# Shaping a minibinder against an Endonucleobacter 2Fe-2S protein

The target is a protein from Endonucleobacter that contains a 2Fe-2S iron-sulfur cluster binding domain. The sequence used here may be one domain of it.

Target sequence: MHEIKFSDRSYILETGETLLDGLLRQGARVPYSCKSGICHSCLLKLECGNPPKGSQVLLSQKQIQSRYILACQSKINSNIHIKLMKRDDTPATIISTTATTTTCVTLELHLRFPVQALTESSQSDLTLIINHALSKQCAIENIDKNGQKLSIVVERTVGDNFSTWIHEKANKGSQVMLQFI

Starting binder, 70 residues: PSRHLSKTERRLLELVEKFIKTLKENKQMFQEMVEEAKEKGEDYYEYQYIYYIFKERLEFMKRLKAIIEA

The two are predicted to dock like this:
């Protein structure tokens, strides 16, 4: 028998038992769908311990390097600590650009995934990522009540490729990445 | 009215309906986890992210079902 730590609770599973089945039988709330390794709904992050047998066979090298495992393909053979995947960024689409002053543009952004931080009063900044070379921390101007749309203001700065892209190349439909700190 | 489905189409529909069932169950489970965390004032971002994945996949599978039955 082995101890599996999931979300601050411990579960006892038998050697060779699948991680998904053992956790589900004990009432753990683990995401899944196909149980065949194809859909990746059961992807979890391995915090401590060795990857279980079979857990990474169907994963990309990037996923393996990130220490992800597939719960439905994991045969338990040691003590491990796992958690749900955490994401600190979201894709977003520029839905409008408005010149609010001669040097400032207001962007309205639609987030692909609503973010909890946007419904809390303490979040005031984000990092807007255009690509690997163009990113900047921006102040959030407004957030809608659902945390799905927000606006930022970008001031034109001479010699700044980020502000130049925002002012000259950003369009309705442009895809960006938002990262919350 | 629904058209008569071939044997292959019936097998495919069976698989799609099985996925719809599990997607609905998981969507509901993570929706509840989001609401529980909100009530406690806790971080719910991981749960909300997972909820949206299941929601998107469920909508896709519902469209696939409609195509098979058309």
């Amino acid at each position: 028998m082995h101890e599996i730590k999931f979300s601050d609770r411990s579960y006892i599973l038998e050697t060779g038992e699948t991680l998904l089945d053992g956790l589900l039988r004990q009432g753990a709330r683990v995401p899944y769908s196909c149980k065949s390794g194809i859909c990746h709904s059961c992807l979890l992050k391995l915090e401590c311990g060795n990857p279980p047998k079979g857990s990474q066979v169907l994963l990309s090298q990037k996923q393996i390097q990130s220490r992800y495992i597939l719960a439905c393909q994991s045969k338990i053979n040691s003590n491990i600590h796992i958690k749900l995947m955490k994401r600190d960024d979201t894709p977003a689409t520029i839905i409008s650009t408005t010149a609010t002053t001669t040097t400032c543009v207001t962007l309205e952004l639609h987030l692909r995934f609503p973010v909890q931080a946007l419904t809390e009063s303490s979040q005031s900044d984000l990092t807007l990522i255009i690509n690997h070379a163009l990113s900047k921390q921006c102040a959030i101007e407004n957030i809608d009540k659902n945390g799905q749309k927000l606006s930022i203001v970008v001031e034109r700065t001479v010699g700044d490729n980020f502000s130049t892209w925002i002012h000259e190349k950003a369009n309705k439909g442009s895809q960006v990445m938002l990262q919350f700190i | 009215p629904s058209r008569h489905l071939s044997k292959t189409e019936r097998r495919l529909l069976e698989l799609v309906e099985k996925f719809i069932k599990t997607l609905k169950e998981n969507k509901q489970m993570f929706q509840e986890m989001v609401e529980e965390a909100k009530e406690k004032g806790e971080d719910y971002y991981e749960y909300q992210y997972i909820y949206y994945i299941f929601k998107e996949r469920l909508e896709f599978m519902k469209r696939l079902k409609a195509i098979i039955e058309a």

The site consists mostly of loops. One stretch of the target runs from R29 to C34 and continues to C39 and S41, another spans L84 to R87, and a third leads from R112 into a helix carrying Q116 to E120. The binder faces them with two helices and their connecting loop.

All structures and changes in binding described here are computed, with nothing measured in the lab. Each trial makes one or more replacements in the incumbent, the best design so far, and is judged against it.

## The first helix and its partners across the interface

How does the F30W variant fare against the incumbent? It is predicted to fare worse. The binder's F30, on the first helix, rests against target P31 and L84. Tryptophan keeps both and reaches target R29 and V30 too, but binder T22 loses its hydrogen bond to target S33. The larger ring may shift the helix, so touching more residues need not help. F30 stays.

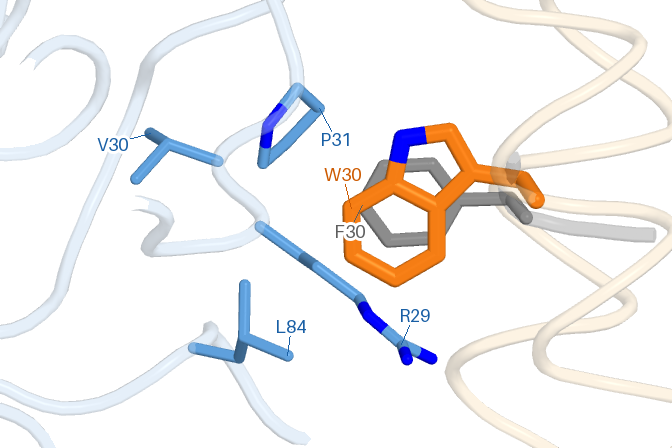
F30W beside target R29, V30, P31 and L84, with the old side chain gray, the new one orange and the target's residues blue. In every panel, a dashed line is a polar contact in that particular model; only those that persist from model to model count as bonds in the text.

Is it true that N26D with E42L leaves binding unaffected? No, predicted binding drops sharply. The binder's N26, on the first helix, lies against target Y32 and hydrogen-bonds to its backbone, while E42 in the binder's loop only grazes target Q116. The variant cannot be placed reliably, so its contacts are unknown. Aspartate lacks the amide's hydrogen-bond donor, a plausible cause, but either replacement could be responsible. Neither is kept.

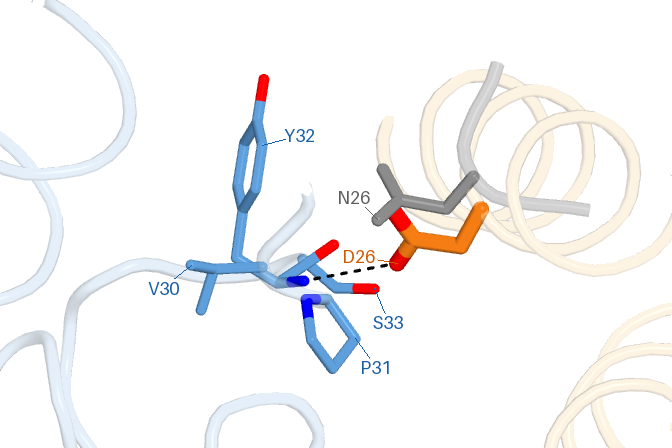
N26D beside target V30, P31, Y32 and S33.

Is E36D with Y49K a gain or a loss? Seemingly a loss, by the prediction. On the binder's first helix, D36 preserves the salt bridge that E36 makes with target R29. On the second, Y49 lies against target M85, R87 and F113; lysine gives up M85 and adds a hydrogen bond to the R87 backbone. Trading a ring for a positive charge beside arginine may be costly, though the pairing leaves that uncertain. Both are discarded.

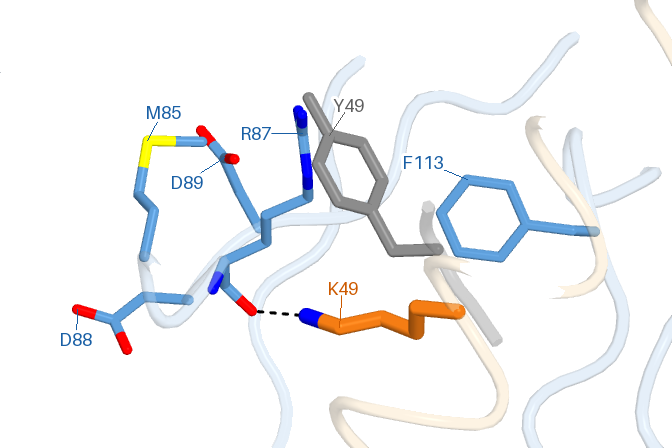
Y49K beside target M85, R87, D88, D89 and F113.

## The second helix, facing target S41 and P31

Is I53M better, worse or a tie? Better, as modelled. The binder's I53 has no consistent contact with the target, whereas methionine just reaches target S41. Elsewhere, binder Y44 gains a hydrogen bond to target E120, and binder T22 trades its hydrogen bond to target S33 for packing against Y32 and S33. The flexible, unbranched side chain may help indirectly by letting the helices settle. The I53M design becomes the incumbent.

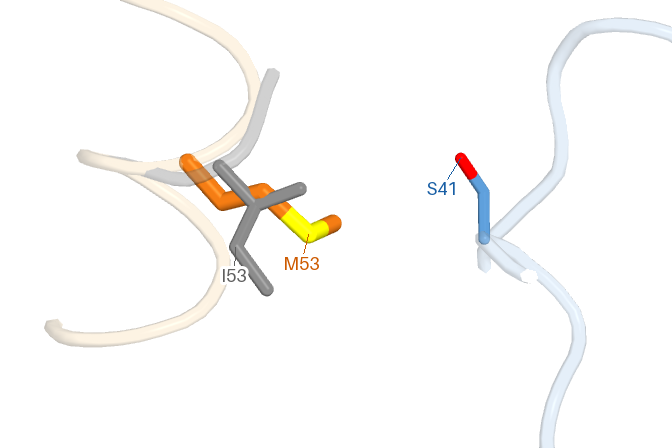
I53M beside target S41.

Is binding lower or higher after R57S? It is predicted to be lower. The binder's R57 hydrogen-bonds to target S41, while serine finds no lasting partner, probably because it is too short. The bond from binder Y44 to target E120 also disappears. R57 stays.

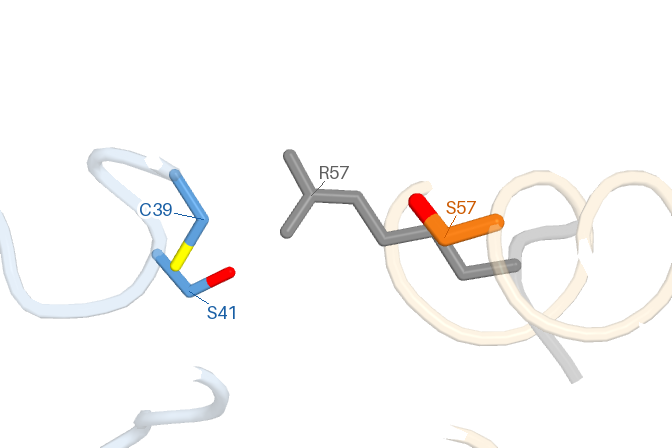
R57S beside target C39 and S41.

How does I50A compare with the incumbent? It fares worse in the prediction. The binder's I50 only brushes target P31, and alanine loses even that. Binder T22 and N26 also lose packing against target S33 and Y32, respectively. Isoleucine's bulk may therefore support the surrounding interface, and it is retained.

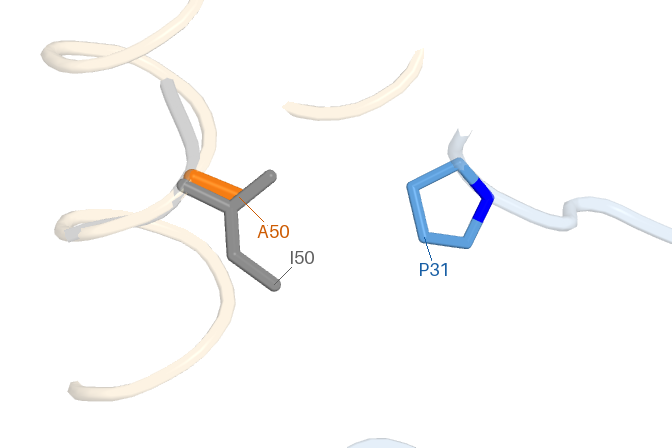
I50A beside target P31.

## Around target R29 and the L84 loop

Would M29W with Y49D leave binding unchanged? No, computed binding falls steeply. The binder's M29, on the first helix, leans on target R29; tryptophan adds target L24 and Y32, but binder E32 takes over the R29 salt bridge from E36. At binder position 49, aspartate keeps contact with target R87 and loses F113. A small charged group is a poor partner for phenylalanine, which may matter, although neither replacement is tested alone. Both are dropped.

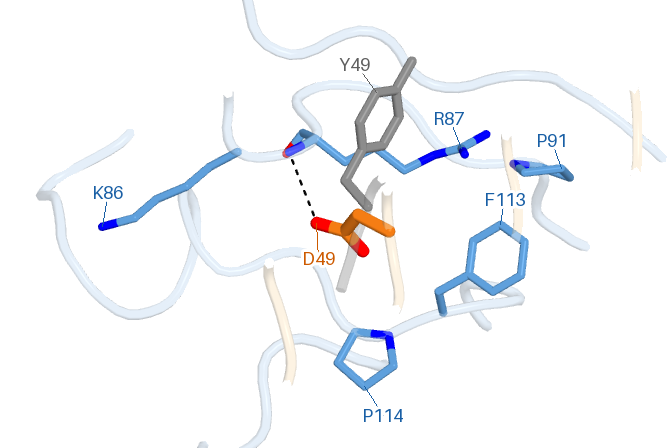
Y49D beside target K86, R87, P91, F113 and P114.

Does F30A with E36Q amount to a gain or a loss? Seemingly a large loss in predicted binding. Alanine removes the ring that meets target P31 and L84, and glutamine removes the charge that pairs with target R29. No trustworthy bound arrangement emerges, so the damage cannot be divided between them. The incumbent stands.

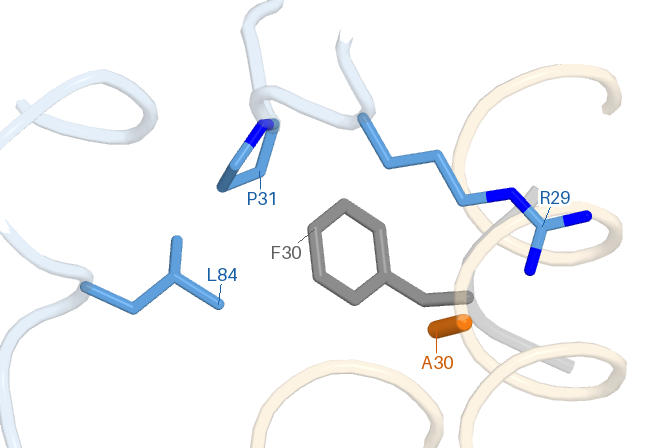
F30A beside target R29, P31 and L84.

Does Y47N come out better, worse or tied? Worse, as computed. The binder's Y47, on the second helix, sits against target L84, which asparagine hardly reaches. A broad ring probably covers this hydrophobic side chain better than a short polar amide can. Y47 stays.

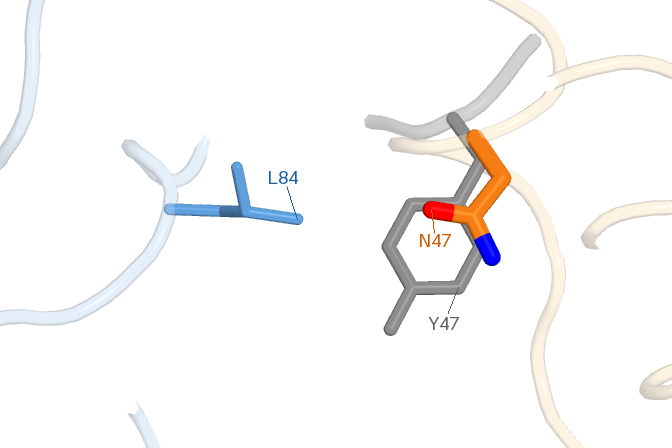
Y47N beside target L84.

Does D43N make binding lower or higher? Neither; predicted binding is essentially the same. D43, in the binder's loop, skims target K86 and Q116, and asparagine makes no persistent contact. The charge seems to contribute little at this edge of the site. The incumbent keeps D43.

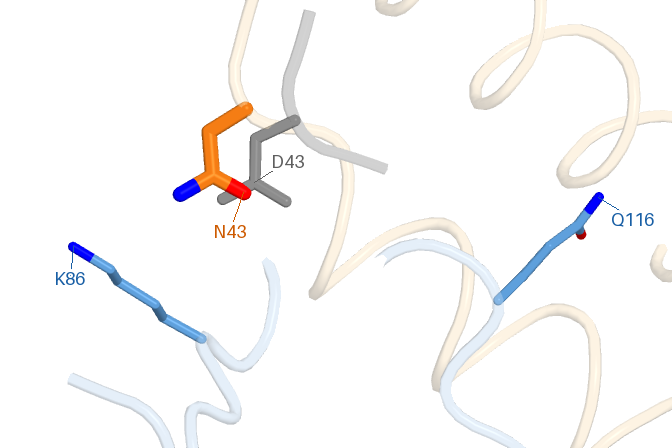
D43N beside target K86 and Q116.

## Along the target loop from P31 to C34

How does F19H fare against the incumbent? About equally, according to the prediction. The binder's F19, on the first helix, contacts target C34, whereas histidine hydrogen-bonds to target S33. The polar interaction may offset the lost packing. F19 remains.

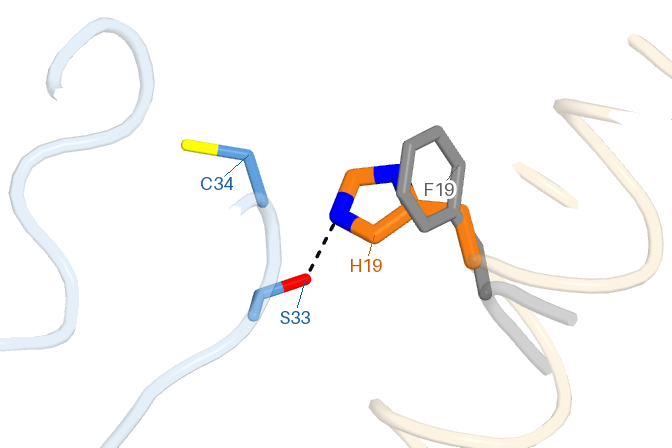
F19H beside target S33 and C34.

Is it true that N26Q makes no difference? No, binding is expected to rise. Like asparagine, the binder's new glutamine lies against target Y32 and hydrogen-bonds to its backbone, but it also meets target P31. Binder I50 settles against P31 as well. The extra methylene appears to add nonpolar contact while preserving the amide's bond. N26Q is carried forward alongside I53M.

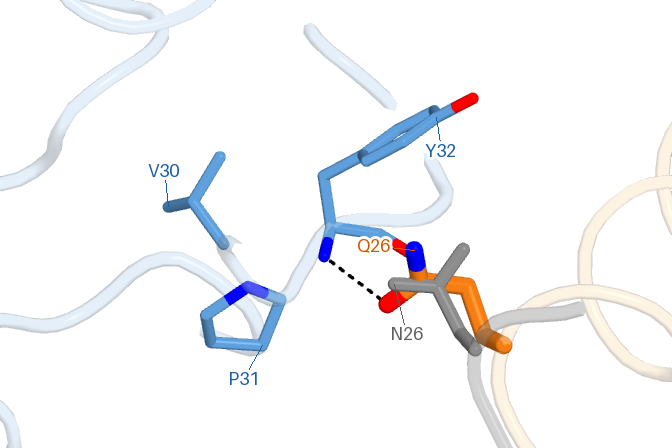
N26Q beside target V30, P31 and Y32.

Is T22Y a gain or a loss? Seemingly a heavy loss, as modelled. The binder's T22 tucks against target Y32, and with tyrosine there the complex has no dependable predicted arrangement. The ring may be too large for this close approach, though there are no new contacts to confirm it. T22 stays.

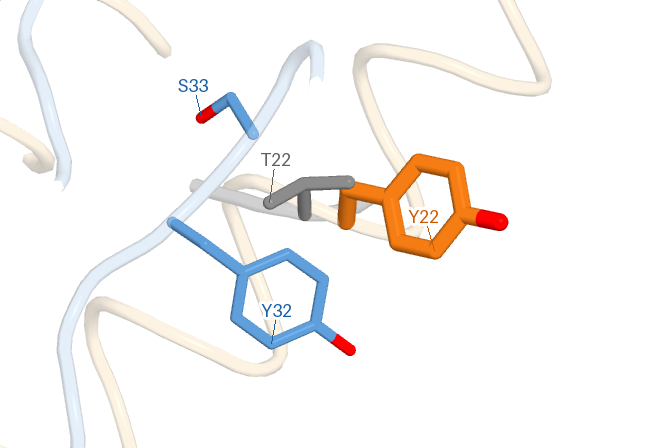
T22Y beside target Y32 and S33.

Which describes F54Y: better, worse or a tie? Worse, in the prediction. The binder's F54, on the second helix, nestles among target P31, Y32 and S41. Tyrosine keeps the P31 packing and hydrogen-bonds to the Y32 backbone, while binder Q26 loses its own bond to that backbone and its contact with P31. The added hydroxyl seems to compete with an existing interaction. F54 is retained.

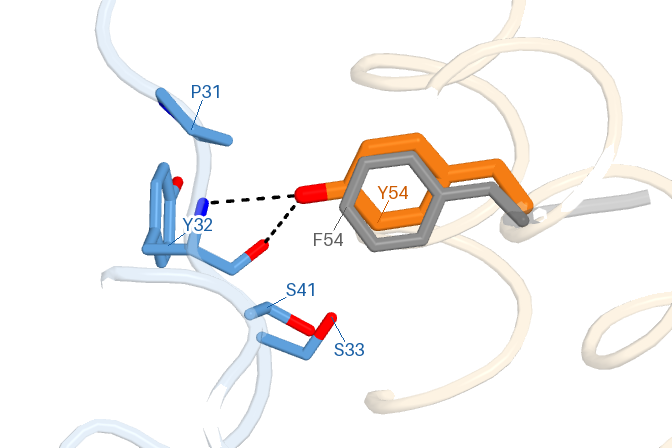
F54Y beside target P31, Y32, S33 and S41.

Is binding lower or higher after Q26N with R57Q? Lower, as computed. Back at asparagine, binder position 26 keeps its bond to target Y32 but loses P31. The binder's R57 hydrogen-bonds to target S41 and the C39 backbone, whereas glutamine merely grazes target S33 and S41. The earlier single replacements at these positions suggest that both shortenings contribute. Neither is kept.

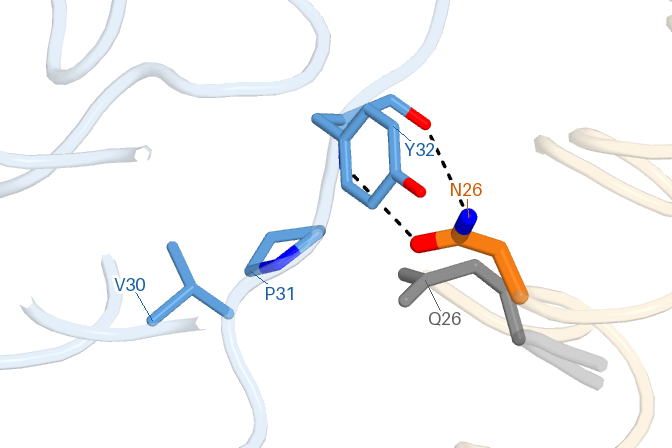
Q26N beside target V30, P31 and Y32.

## The flanks at target S33 and F113 to A117

How does L23D with Q48E fare against the incumbent? It is predicted to fare better. On the binder's first helix, L23 scarcely meets target S33, while aspartate hydrogen-bonds to it. On the second, Q48 rests against target P114, while glutamate lies along target V115 and Q116 and bonds to the backbone of Q116 and A117. Binder K38 also gains a hydrogen bond to Q116. Carboxylates suit serine hydroxyls and the exposed backbone NH groups at the start of a helix, so either replacement could explain the gain. Both enter the incumbent.

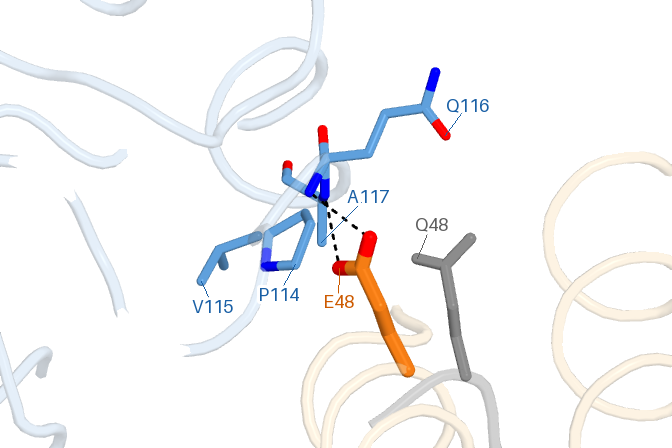
Q48E beside target P114, V115, Q116 and A117.

Would F19M leave binding unaffected? Yes, predicted binding is essentially unchanged. The binder's F19 now touches target S33, C34 and C39, and methionine keeps the cysteine contacts. An aromatic ring appears unnecessary here, but with no improvement F19 stays.

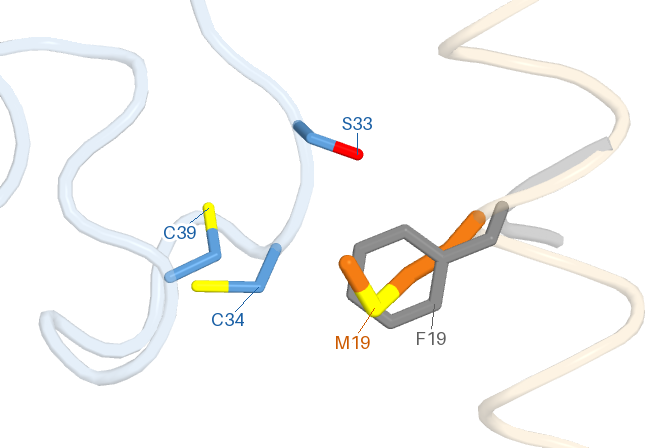
F19M beside target S33, C34 and C39.

Is Y49H a gain or a loss? Seemingly neither; the prediction is a wash. The binder's Y49 lies against target M85, R87 and F113. Histidine loses M85, keeps R87 and F113, reaches target D88 and V115, and hydrogen-bonds to target T90 and the D88 backbone. Losses elsewhere, including binder I50 against target L84 and binder Y45 against target L118, may cancel these additions. Y49 remains.

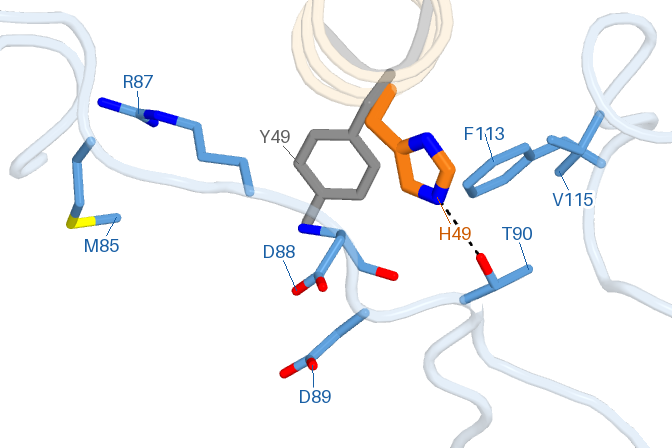
Y49H beside target M85, R87, D88, T90, F113 and V115.

## The whole interface

The best design overall carries L23D, N26Q, Q48E and I53M, and its predicted binding is far better than that of the starting design.

Final binder: PSRHLSKTERRLLELVEKFIKTDKEQKQMFQEMVEEAKEKGEDYYEYEYIYYMFKERLEFMKRLKAIIEA

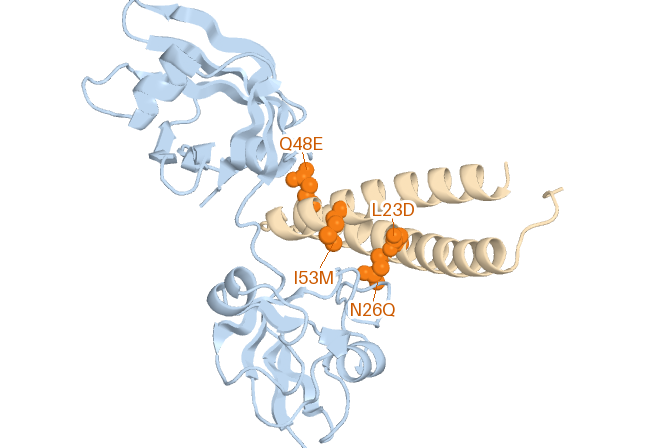
The final complex, with the target pale blue, the binder pale orange and the side chains that differ from the start as orange spheres.

Around the target's P31 to S41 stretch, the predictions favor closely fitted binder side chains: glutamine at 26 to bond with the target's Y32 backbone, phenylalanines at 30 and 54, a compact threonine at 22, and arginine at 57 to reach target S41. They also favor methionine at binder position 53, and the bulk of binder Y47 and I50 against target L84.

Acidic side chains at binder positions 23 and 48 are favored as a pair, accepting hydrogen bonds from target S33 and the backbone of target Q116 and A117. A ring at binder position 49, tyrosine or histidine, suits target R87 and F113. Binder E36 pairs with target R29, though its contribution is never isolated, and binder positions 19 and 43 tolerate the replacements tried.

In the binder, the predictions argue against added bulk at 22 or 30, a hydroxyl on the ring at 54, and small side chains at 47, 50 or 57. Less certainly, because the evidence comes from paired replacements, they also disfavor aspartate at 26, alanine at 30, and lysine or aspartate at 49.